Interviewer: What is the target?

Designer: Ferrous iron transport protein A, a small bacterial protein involved in iron uptake. The site is a face of strands and loops, bordered by helices.

Interviewer: The target sequence is: MAPSLNKIPIGQVCRIKEVTASGILRRRLLDLGFVPGGSVFIVRRAPLGDPTAYLVRGALIALREEEAATIDCRVKEEEDAFC

The binder, a nanobody, starts as: QVQLVESGGGLVQAGGSLRLSCAVSGRTSDVELTGWFRQAPGKEREFVAGIGPNGTYSYVADSAKGRFTISRDNAKNSVYLQMDSLKPEDTALYYCAAVSLDDLPFESYTLPWQYWGQGTQVTVSS

Predicted structure:
Amino acid sequence: MAPSLNKIPIGQVCRIKEVTASGILRRRLLDLGFVPGGSVFIVRRAPLGDPTAYLVRGALIALREEEAATIDCRVKEEEDAFC
Amino acid sequence: QVQLVESGGGLVQAGGSLRLSCAVSGRTSDVELTGWFRQAPGKEREFVAGIGPNGTYSYVADSAKGRFTISRDNAKNSVYLQMDSLKPEDTALYYCAAVSLDDLPFESYTLPWQYWGQGTQVTVSS
């Protein structure tokens, strides 16, 4: 199964495959930049363990675990390892 | 408490190159992300490039893709924006910004970039 965004470790980058949320949440996620083909960097977890901060298109977005679970993505092993 | 100081801006002819530097000081171990933004006169500030703590993530905006490269030197606590093939539309005030996330507001999806430098001017003449 393709991993959901909430399961990708801090410090990694993934490419969004699809957003499975519906309704208002789906609209909000797409508006925030979580779109198929886009890249997301997992920045850090809040001190209480949730939510997690993500960098998408230059914006820092906090998503709770249940929200991030509606975003399917792929981790690229080597493509994002340089710089 | 993180301080950011930009340098390397100036006047350059179209097609030329500049390297911007962002020196990061203070509690540098707390910095999660460093990035570059720019704001041209009469326009909104836009994201240019960003880089993660170990260089594991980097992103360059479409307008600068293939021309700008972001890099870091961990020994010097510095982040660089190498700008090649400059165009007049790259003229802007360039800001370094950084994030250290100790607390997250549960009331909002969007979080601010916490630390900003004063900016360095880049002017590209035709």
């Amino acid at each position: 199964m393709a991993p959901s965004l909430n399961k990708i470790p801090i410090g990694q980058v993934c490419r969004i495959k699809e957003v499975t949320a519906s309704g208002i949440l789906r609209r909000r996620l797409l508006d925030l930049g979580f779109v198929p083909g886009g890249s997301v960097f997992i920045v850090r977890r809040a001190p209480l363990g949730d939510p997690t901060a993500y960098l998408v298109r230059g914006a820092l977005i906090a998503l709770r675990e249940e929200e991030a679970a509606t975003i399917d993505c792929r981790v690229k092993e080597e493509e994002d390892a340089f710089c | 408490q993180v301080q950011l100081v930009e340098s390397g801006g100036g006047l350059v002819q179209a097609g030329g190159s500049l390297r911007l530097s962002c020196a990061v000081s203070g509690r540098t171990s707390d910095v999660e992300l460093t990035g570059w933004f720019r704001q041209a006169p009469g326009k909104e500030r836009e994201f240019v490039a960003g880089i993660g703590p170990n260089g594991t993530y980097s992103y360059v905006a479409d307008s600068a893709k293939g021309r700008f490269t972001i890099s870091r030197d961990n020994a010097k606590n510095s982040v660089y924006l190498q700008m090649d093939s400059l165009k007049p539309e790259d003229t802007a005030l360039y800001y370094c910004a950084a994030v250290s996330l100790d607390d997250l507001p549960f009331e909002s999806y969007t979080l601010p970039w916490q630390y900003w430098g004063q900016g360095t001017q880049v002017t590209v003449s035709s």

How should we read the results?

Designer: Structures and outcomes alike are computed predictions about the interface, not measurements. Each variant is built on and compared with the incumbent, the best design so far. Numbering is sequential along each chain, with no antibody scheme.

Interviewer: Take Y57D with W113I. Binder Tyr57 rests on target Phe41, while Trp113 lies against target Leu60 and hydrogen-bonds to the Gly58 backbone.

Designer: The predicted effect is negative, and no reliable pose emerges. Removing aromatic rings from nonpolar surface probably costs packing, though neither change is isolated.

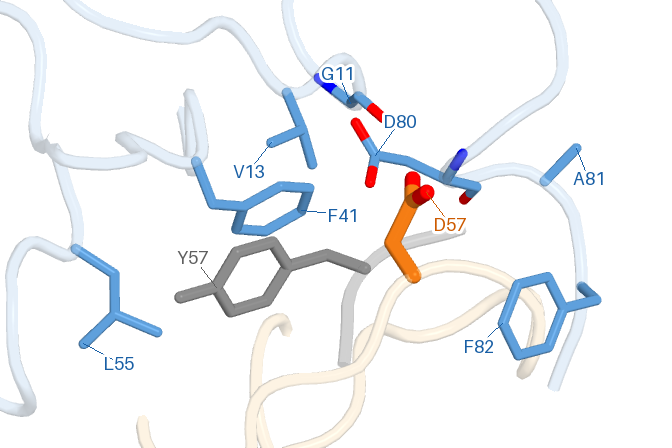
Y57D laid onto the earlier pose near target Val13, Phe41 and Leu55, with the old side chain gray, the new one orange and target residues blue. Here and below, any dashes link polar atoms that lie close in one sampled model; the text counts only contacts that most of the models share.

Interviewer: What about I51M and P53I? Neither CDR2 position has a steady target contact.

Designer: They come out neutral. The replacements also stay clear of the target, which may explain it, although binder Trp113 gains contact with target Leu55.

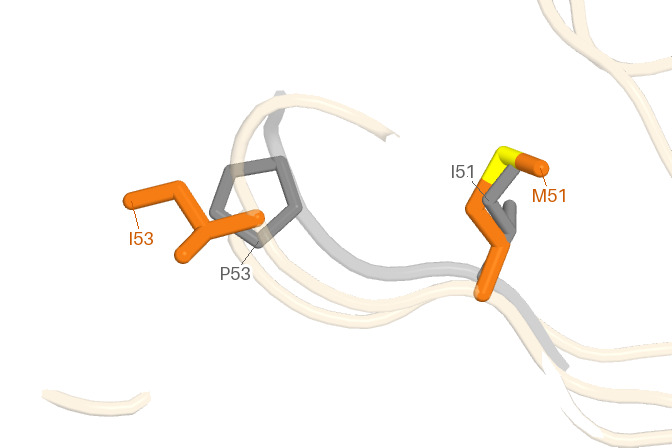
P53I and I51M, with the old binder laid onto the new pose and no target residue close enough to draw.

Interviewer: And E32D with T56S? Binder Glu32 forms a salt bridge with target Arg44; Thr56 has no lasting contact.

Designer: Here the predicted effect is positive, giving a new incumbent. Asp32 keeps the bridge and also packs against Arg44, while Ser56 stays free. The shorter acid may fit more snugly, but the changes share the credit.

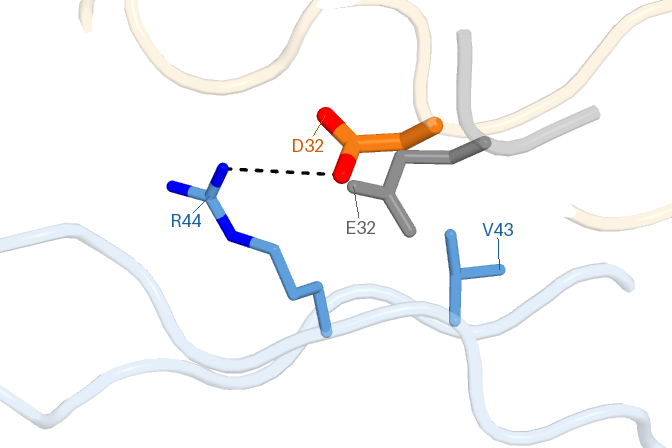
E32D beside target Val43 and Arg44.

Interviewer: Consider F106W and Y109T in CDR3. Phe106 touches target Ala46, Pro51, Ala53 and Ala62. Tyr109 lies against target Arg28, Leu32, Leu63 and Glu67, hydrogen-bonding to Glu67 and, backbone to backbone, to Ala62.

Designer: The net effect is neutral. Trp106 spreads across the target's Arg45 to Ala53 loop region. Thr109 keeps the backbone bond and hydrogen-bonds to Arg28, but gives up the ring's packing. A gain may be cancelling a loss.

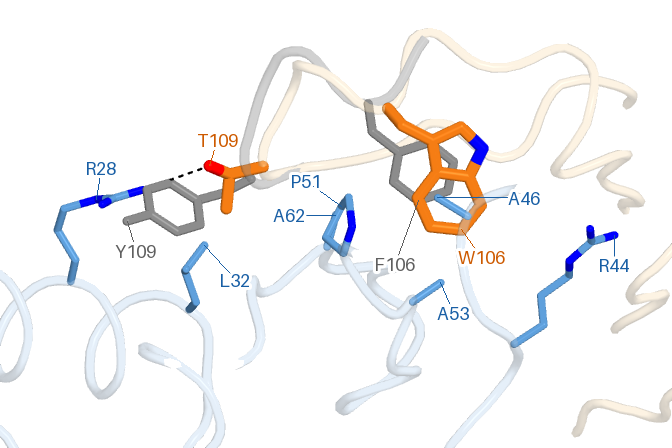
F106W and Y109T among target Arg28, Leu32, Ala46, Pro51 and Ala62.

Interviewer: How do S108K, L111E and P112A fare? Binder Ser108 grazes target Ala62, and Pro112 grazes Leu60. Leu111 packs against both and makes a backbone hydrogen bond with Leu60.

Designer: Their predicted effect is negative. Lys108 and Glu111 hold no steady contact, Ala112 still grazes Leu60, and binder Tyr109 loses its backbone bond and some packing. Charge on a nonpolar patch makes Glu111 the likely suspect.

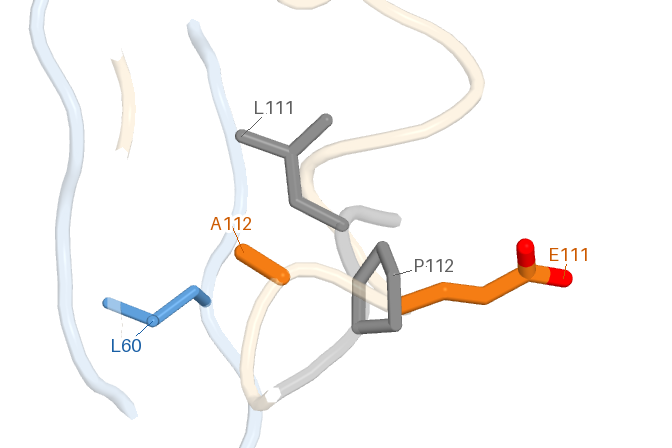
L111E and P112A near target Leu60, with the old binder laid onto the new pose.

Interviewer: What of L111D alone, replacing that same leucine on target Leu60 and Ala62?

Designer: Strongly negative, with no dependable pose predicted. Burying a carboxylate means stripping away its water, and this patch offers no compensating charge. That would account for both acids tried here.

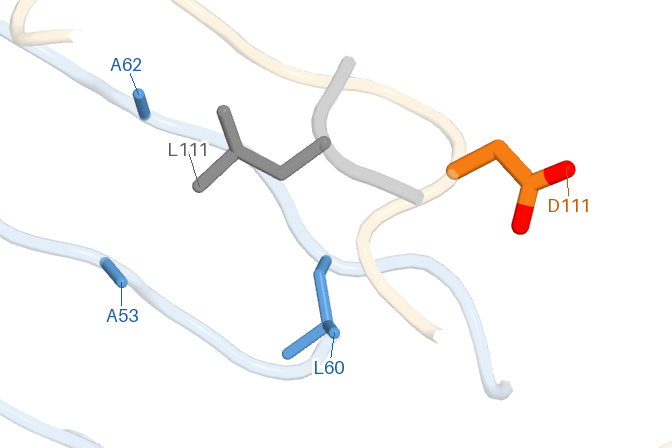
L111D laid onto the earlier pose near target Ala53, Leu60 and Ala62.

Interviewer: Now Y59T, S108R and Y109R. Binder Tyr59 touches target Ser39, Ser108 brushes Ala62, and Tyr109 spans Arg28, Leu32, Leu63 and Glu67.

Designer: The prediction is essentially unchanged. Thr59 loses contact and Arg108 only brushes Ala62. Arg109 keeps the Leu32 packing and Ala62 backbone bond, and forms a salt bridge with Glu67, perhaps making up for the ring.

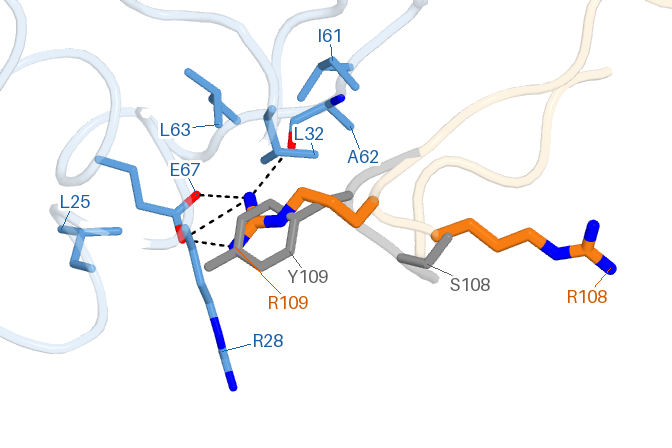
Y109R and S108R near target Arg28, Leu32, Ala62 and Glu67.

Interviewer: What does G52L do? Binder Gly52 has no steady contact.

Designer: It has a positive predicted effect and is carried forward. Leu52 settles against target Phe41 and Val43, apparently covering nonpolar surface that glycine leaves open. Binder Leu33 also gains target Leu60, while Tyr57 leaves Phe41.

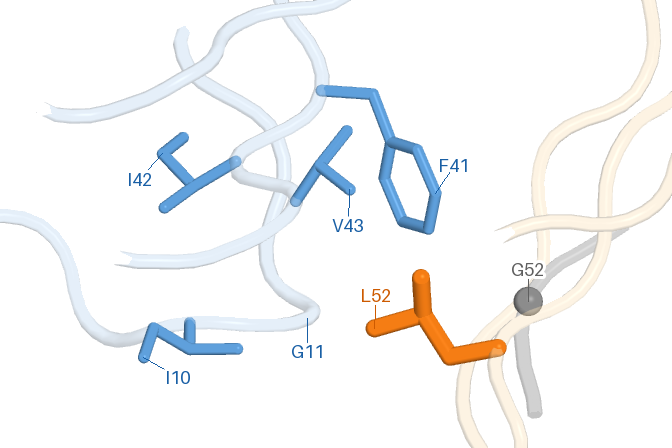
G52L beside target Phe41 and Val43.

Interviewer: Then G55S, F106W and T110I. Binder Gly55 makes no lasting contact, Phe106 meets target Ala46, Pro51 and Ala62, and Thr110 skims Leu32, Leu60 and Ile61.

Designer: Together they are positive in the prediction, and this variant becomes the incumbent. Ser55 stays free. Trp106 covers target Arg45, Ala46, Pro47, Pro51, Thr52 and Ala53, Ile110 packs against target Leu32, and binder Tyr109 adds a hydrogen bond to Arg28. Broader nonpolar burial is a plausible reason, though no change is isolated.

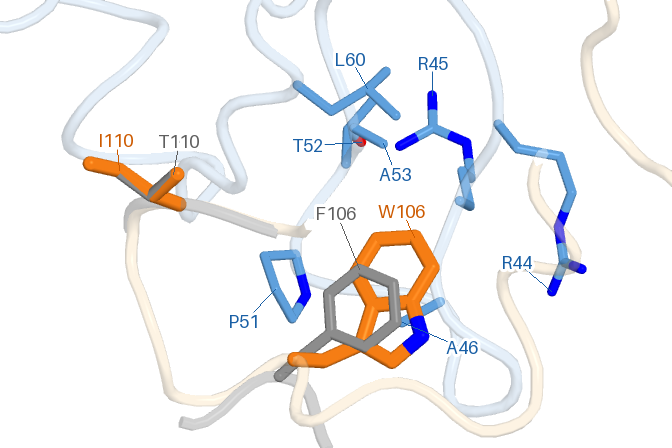
F106W and T110I near target Arg45, Ala46, Pro51, Ala53 and Leu60.

Interviewer: And S58T, where the binder's serine only skims target Val13 and Phe41?

Designer: The effect is neutral. Threonine skims the same residues, so its extra methyl seems to bury little.

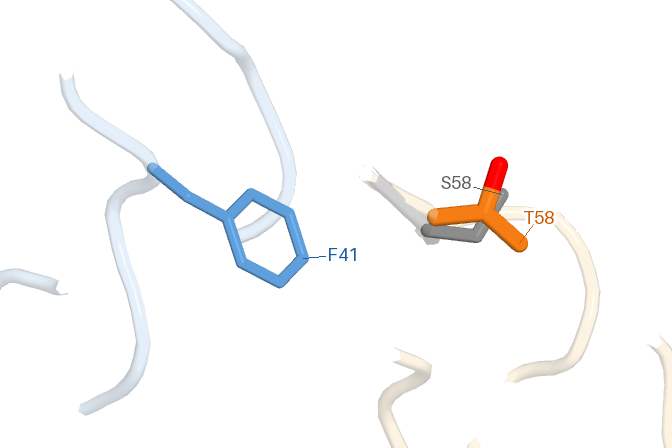
S58T near target Phe41.

Interviewer: Take P105D with W113F. Binder Pro105 has no steady contact; Trp113 lies on target Leu55 and Leu60 and bonds to the Gly58 backbone.

Designer: No clear shift is predicted. Asp105 stays free, and Phe113 keeps the packing but cannot donate the hydrogen bond. A new salt bridge from binder Glu107 to target Arg64 may compensate.

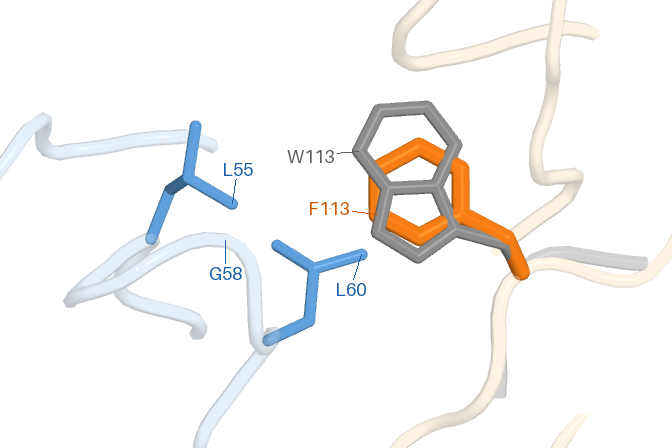
W113F beside target Leu55, Gly58 and Leu60.

Interviewer: What about S108G, at the binder serine that brushes target Ala62?

Designer: Neutral again. Glycine brushes Ala62 too, suggesting the serine side chain contributes little.

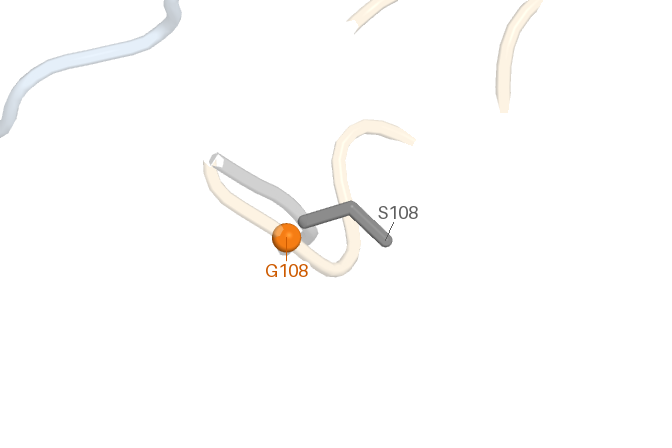
S108G, with no target residue close enough to draw.

Interviewer: Consider L33Q and Y59Q. Binder Leu33 packs against target Val43 and Leu60, and Tyr59 against Val13, Ser39 and Phe41.

Designer: The predicted effect is strongly negative. Gln33 only grazes the surface, Gln59 shifts to target Phe41 and Leu55, and binder Asp62 loses its salt bridge to target Arg15. Polar amides probably suit this nonpolar face poorly, though the blame cannot be divided.

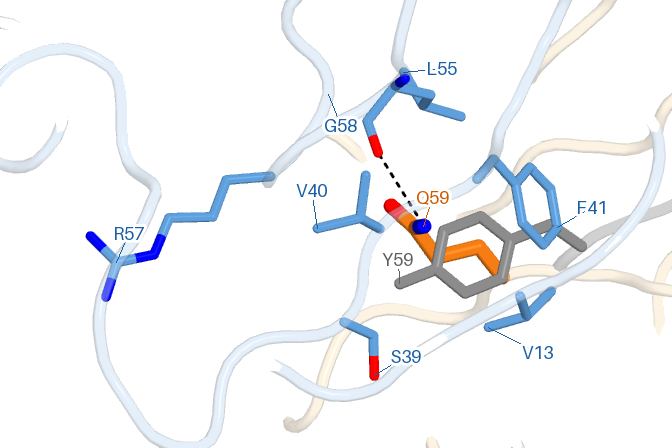
Y59Q near target Val13, Ser39, Phe41 and Leu55.

Interviewer: And L33I, at that same leucine on target Val43 and Leu60?

Designer: That one is neutral. Isoleucine keeps Val43 and trades Leu60 for Phe41, so a similar nonpolar side chain seems to serve.

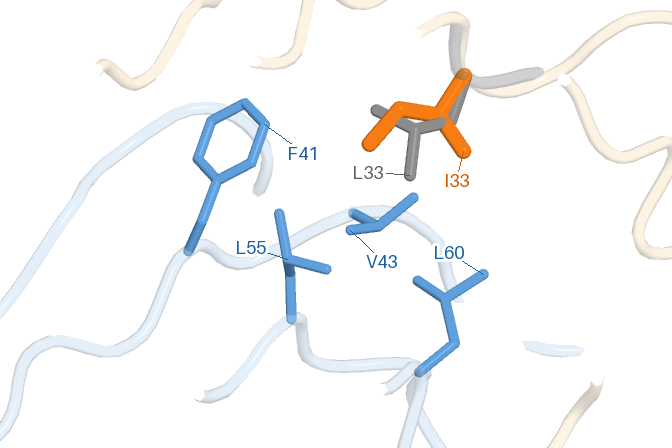
L33I among target Phe41, Val43, Leu55 and Leu60.

Interviewer: What happens when S58T joins W113F? Binder Ser58 skims target Val13 and Phe41; Trp113 holds Leu55, Leu60 and the Gly58 backbone.

Designer: The pair has a negative predicted effect, although each appears in an earlier neutral variant. Thr58 still skims, and Phe113 packs without the hydrogen bond. This time binder Phe37 also loses target Gly58, and Asp62 loses target Arg15. Those losses may matter, but the contacts don't explain why they arise.

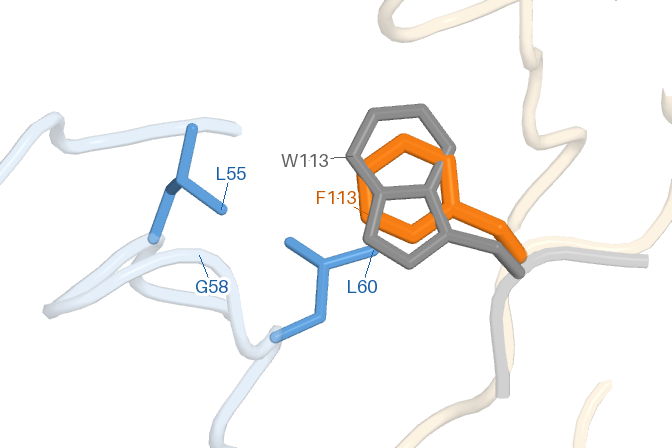
W113F near target Leu55, Gly58 and Leu60.

Interviewer: How about T34V, S56G and S58T? Binder Thr34 and Ser56 lack steady contacts, and Ser58 grazes target Val13 and Phe41.

Designer: They leave the prediction level. Val34 and Gly56 stay free and Thr58 grazes Phe41, so these positions probably carry little of the interface.

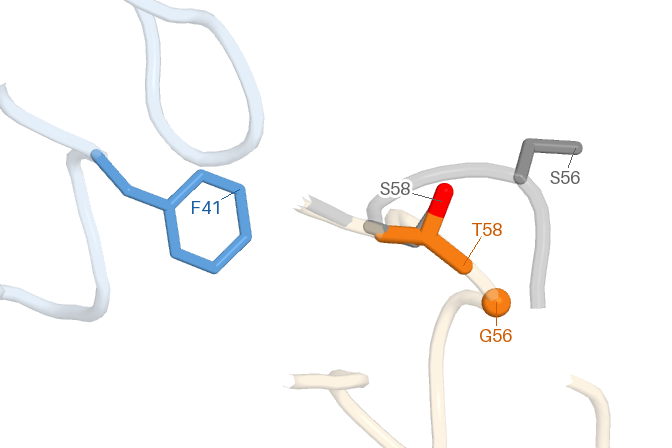
S58T and S56G near target Phe41.

Interviewer: And I110V, shortening the binder side chain that rests on target Leu32?

Designer: Its effect is neutral. Valine only skims target Leu32, Leu60 and Ile61, which suggests the isoleucine's closer packing is dispensable.

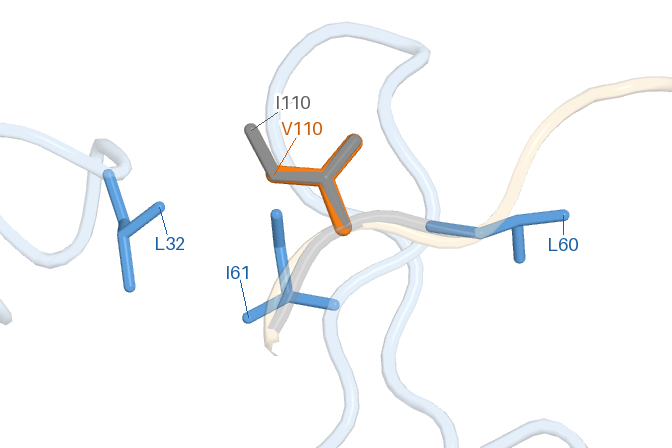
I110V near target Leu32, Leu60 and Ile61.

Interviewer: What does S108E do, where binder Ser108 brushes target Ala62?

Designer: It makes no clear predicted difference. Glutamate also just brushes Ala62, and its charge presumably stays in water.

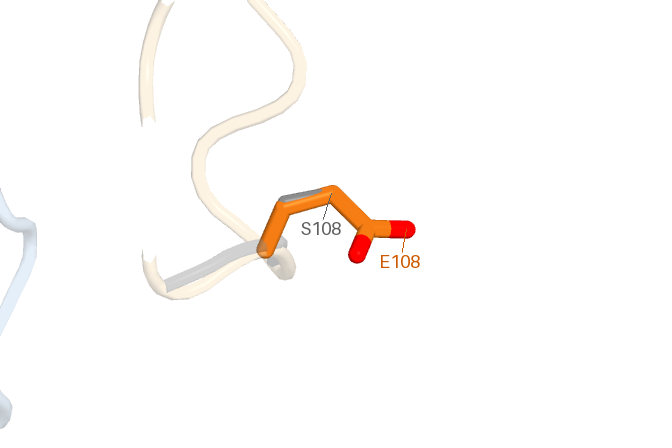
S108E, with no target residue near enough to show.

Interviewer: Take L33R with Y109T. Binder Leu33 sits on target Val43 and Leu60. Tyr109 packs on the helical side and hydrogen-bonds to target Arg28, Glu67 and Ala62.

Designer: A large negative effect is predicted. Arg33 touches only target Phe41, and binder Leu52 loses Val43. Thr109 keeps the Arg28 and Ala62 bonds but no packing. Since Y109T appears in an earlier neutral variant, I suspect the charge at position 33, though both may contribute.

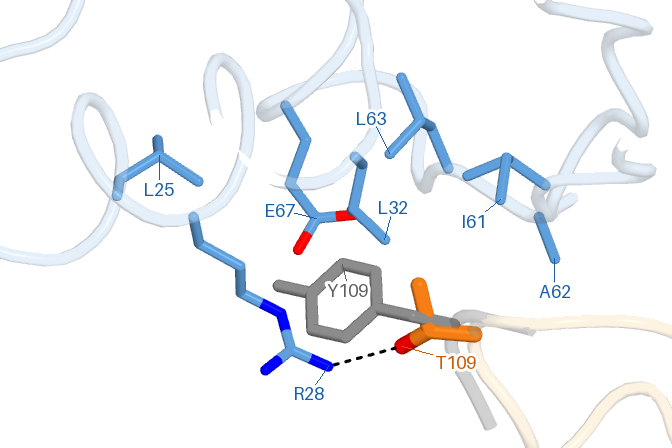
Y109T near target Arg28, Leu32, Ala62 and Glu67.

Interviewer: Which design is best overall?

Designer: The incumbent carrying E32D, G52L, G55S, T56S, F106W and T110I. Its predicted interface is confident and far better than the starting one.

Its sequence is: QVQLVESGGGLVQAGGSLRLSCAVSGRTSDVDLTGWFRQAPGKEREFVAGILPNSSYSYVADSAKGRFTISRDNAKNSVYLQMDSLKPEDTALYYCAAVSLDDLPWESYILPWQYWGQGTQVTVSS

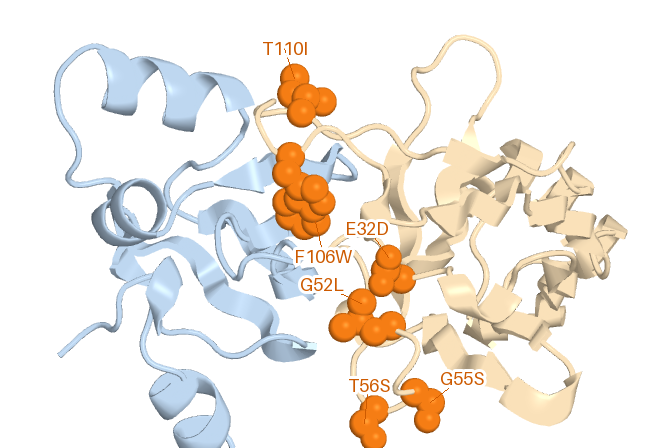
The whole final complex, with the target pale blue, the binder pale orange and side chains that differ from the start as orange spheres.

Interviewer: So what does this target want from a binder?

Designer: The predictions favor nonpolar cover for its central face: binder leucine or isoleucine at 33 and leucine at 52 over target Val43 and its neighbours, and Leu111 over target Leu60 and Ala62. They favor keeping the backbone bonds from binder positions 109 and 111, with tryptophan at 113 to reach target Gly58.

Around that core, the best design places binder Trp106 on the target's Pro51 loop, Tyr109 beside Arg28 and Glu67, and Tyr59 on Phe41, with Asp32 and Asp102 facing target Arg44 and Asp62 facing Arg15. Binder position 108 appears tolerant, as does 109 in some combinations.

The predictions argue against acids at binder position 111, probably against polar or charged residues at 33, and against assuming that changes tolerated separately will be tolerated together.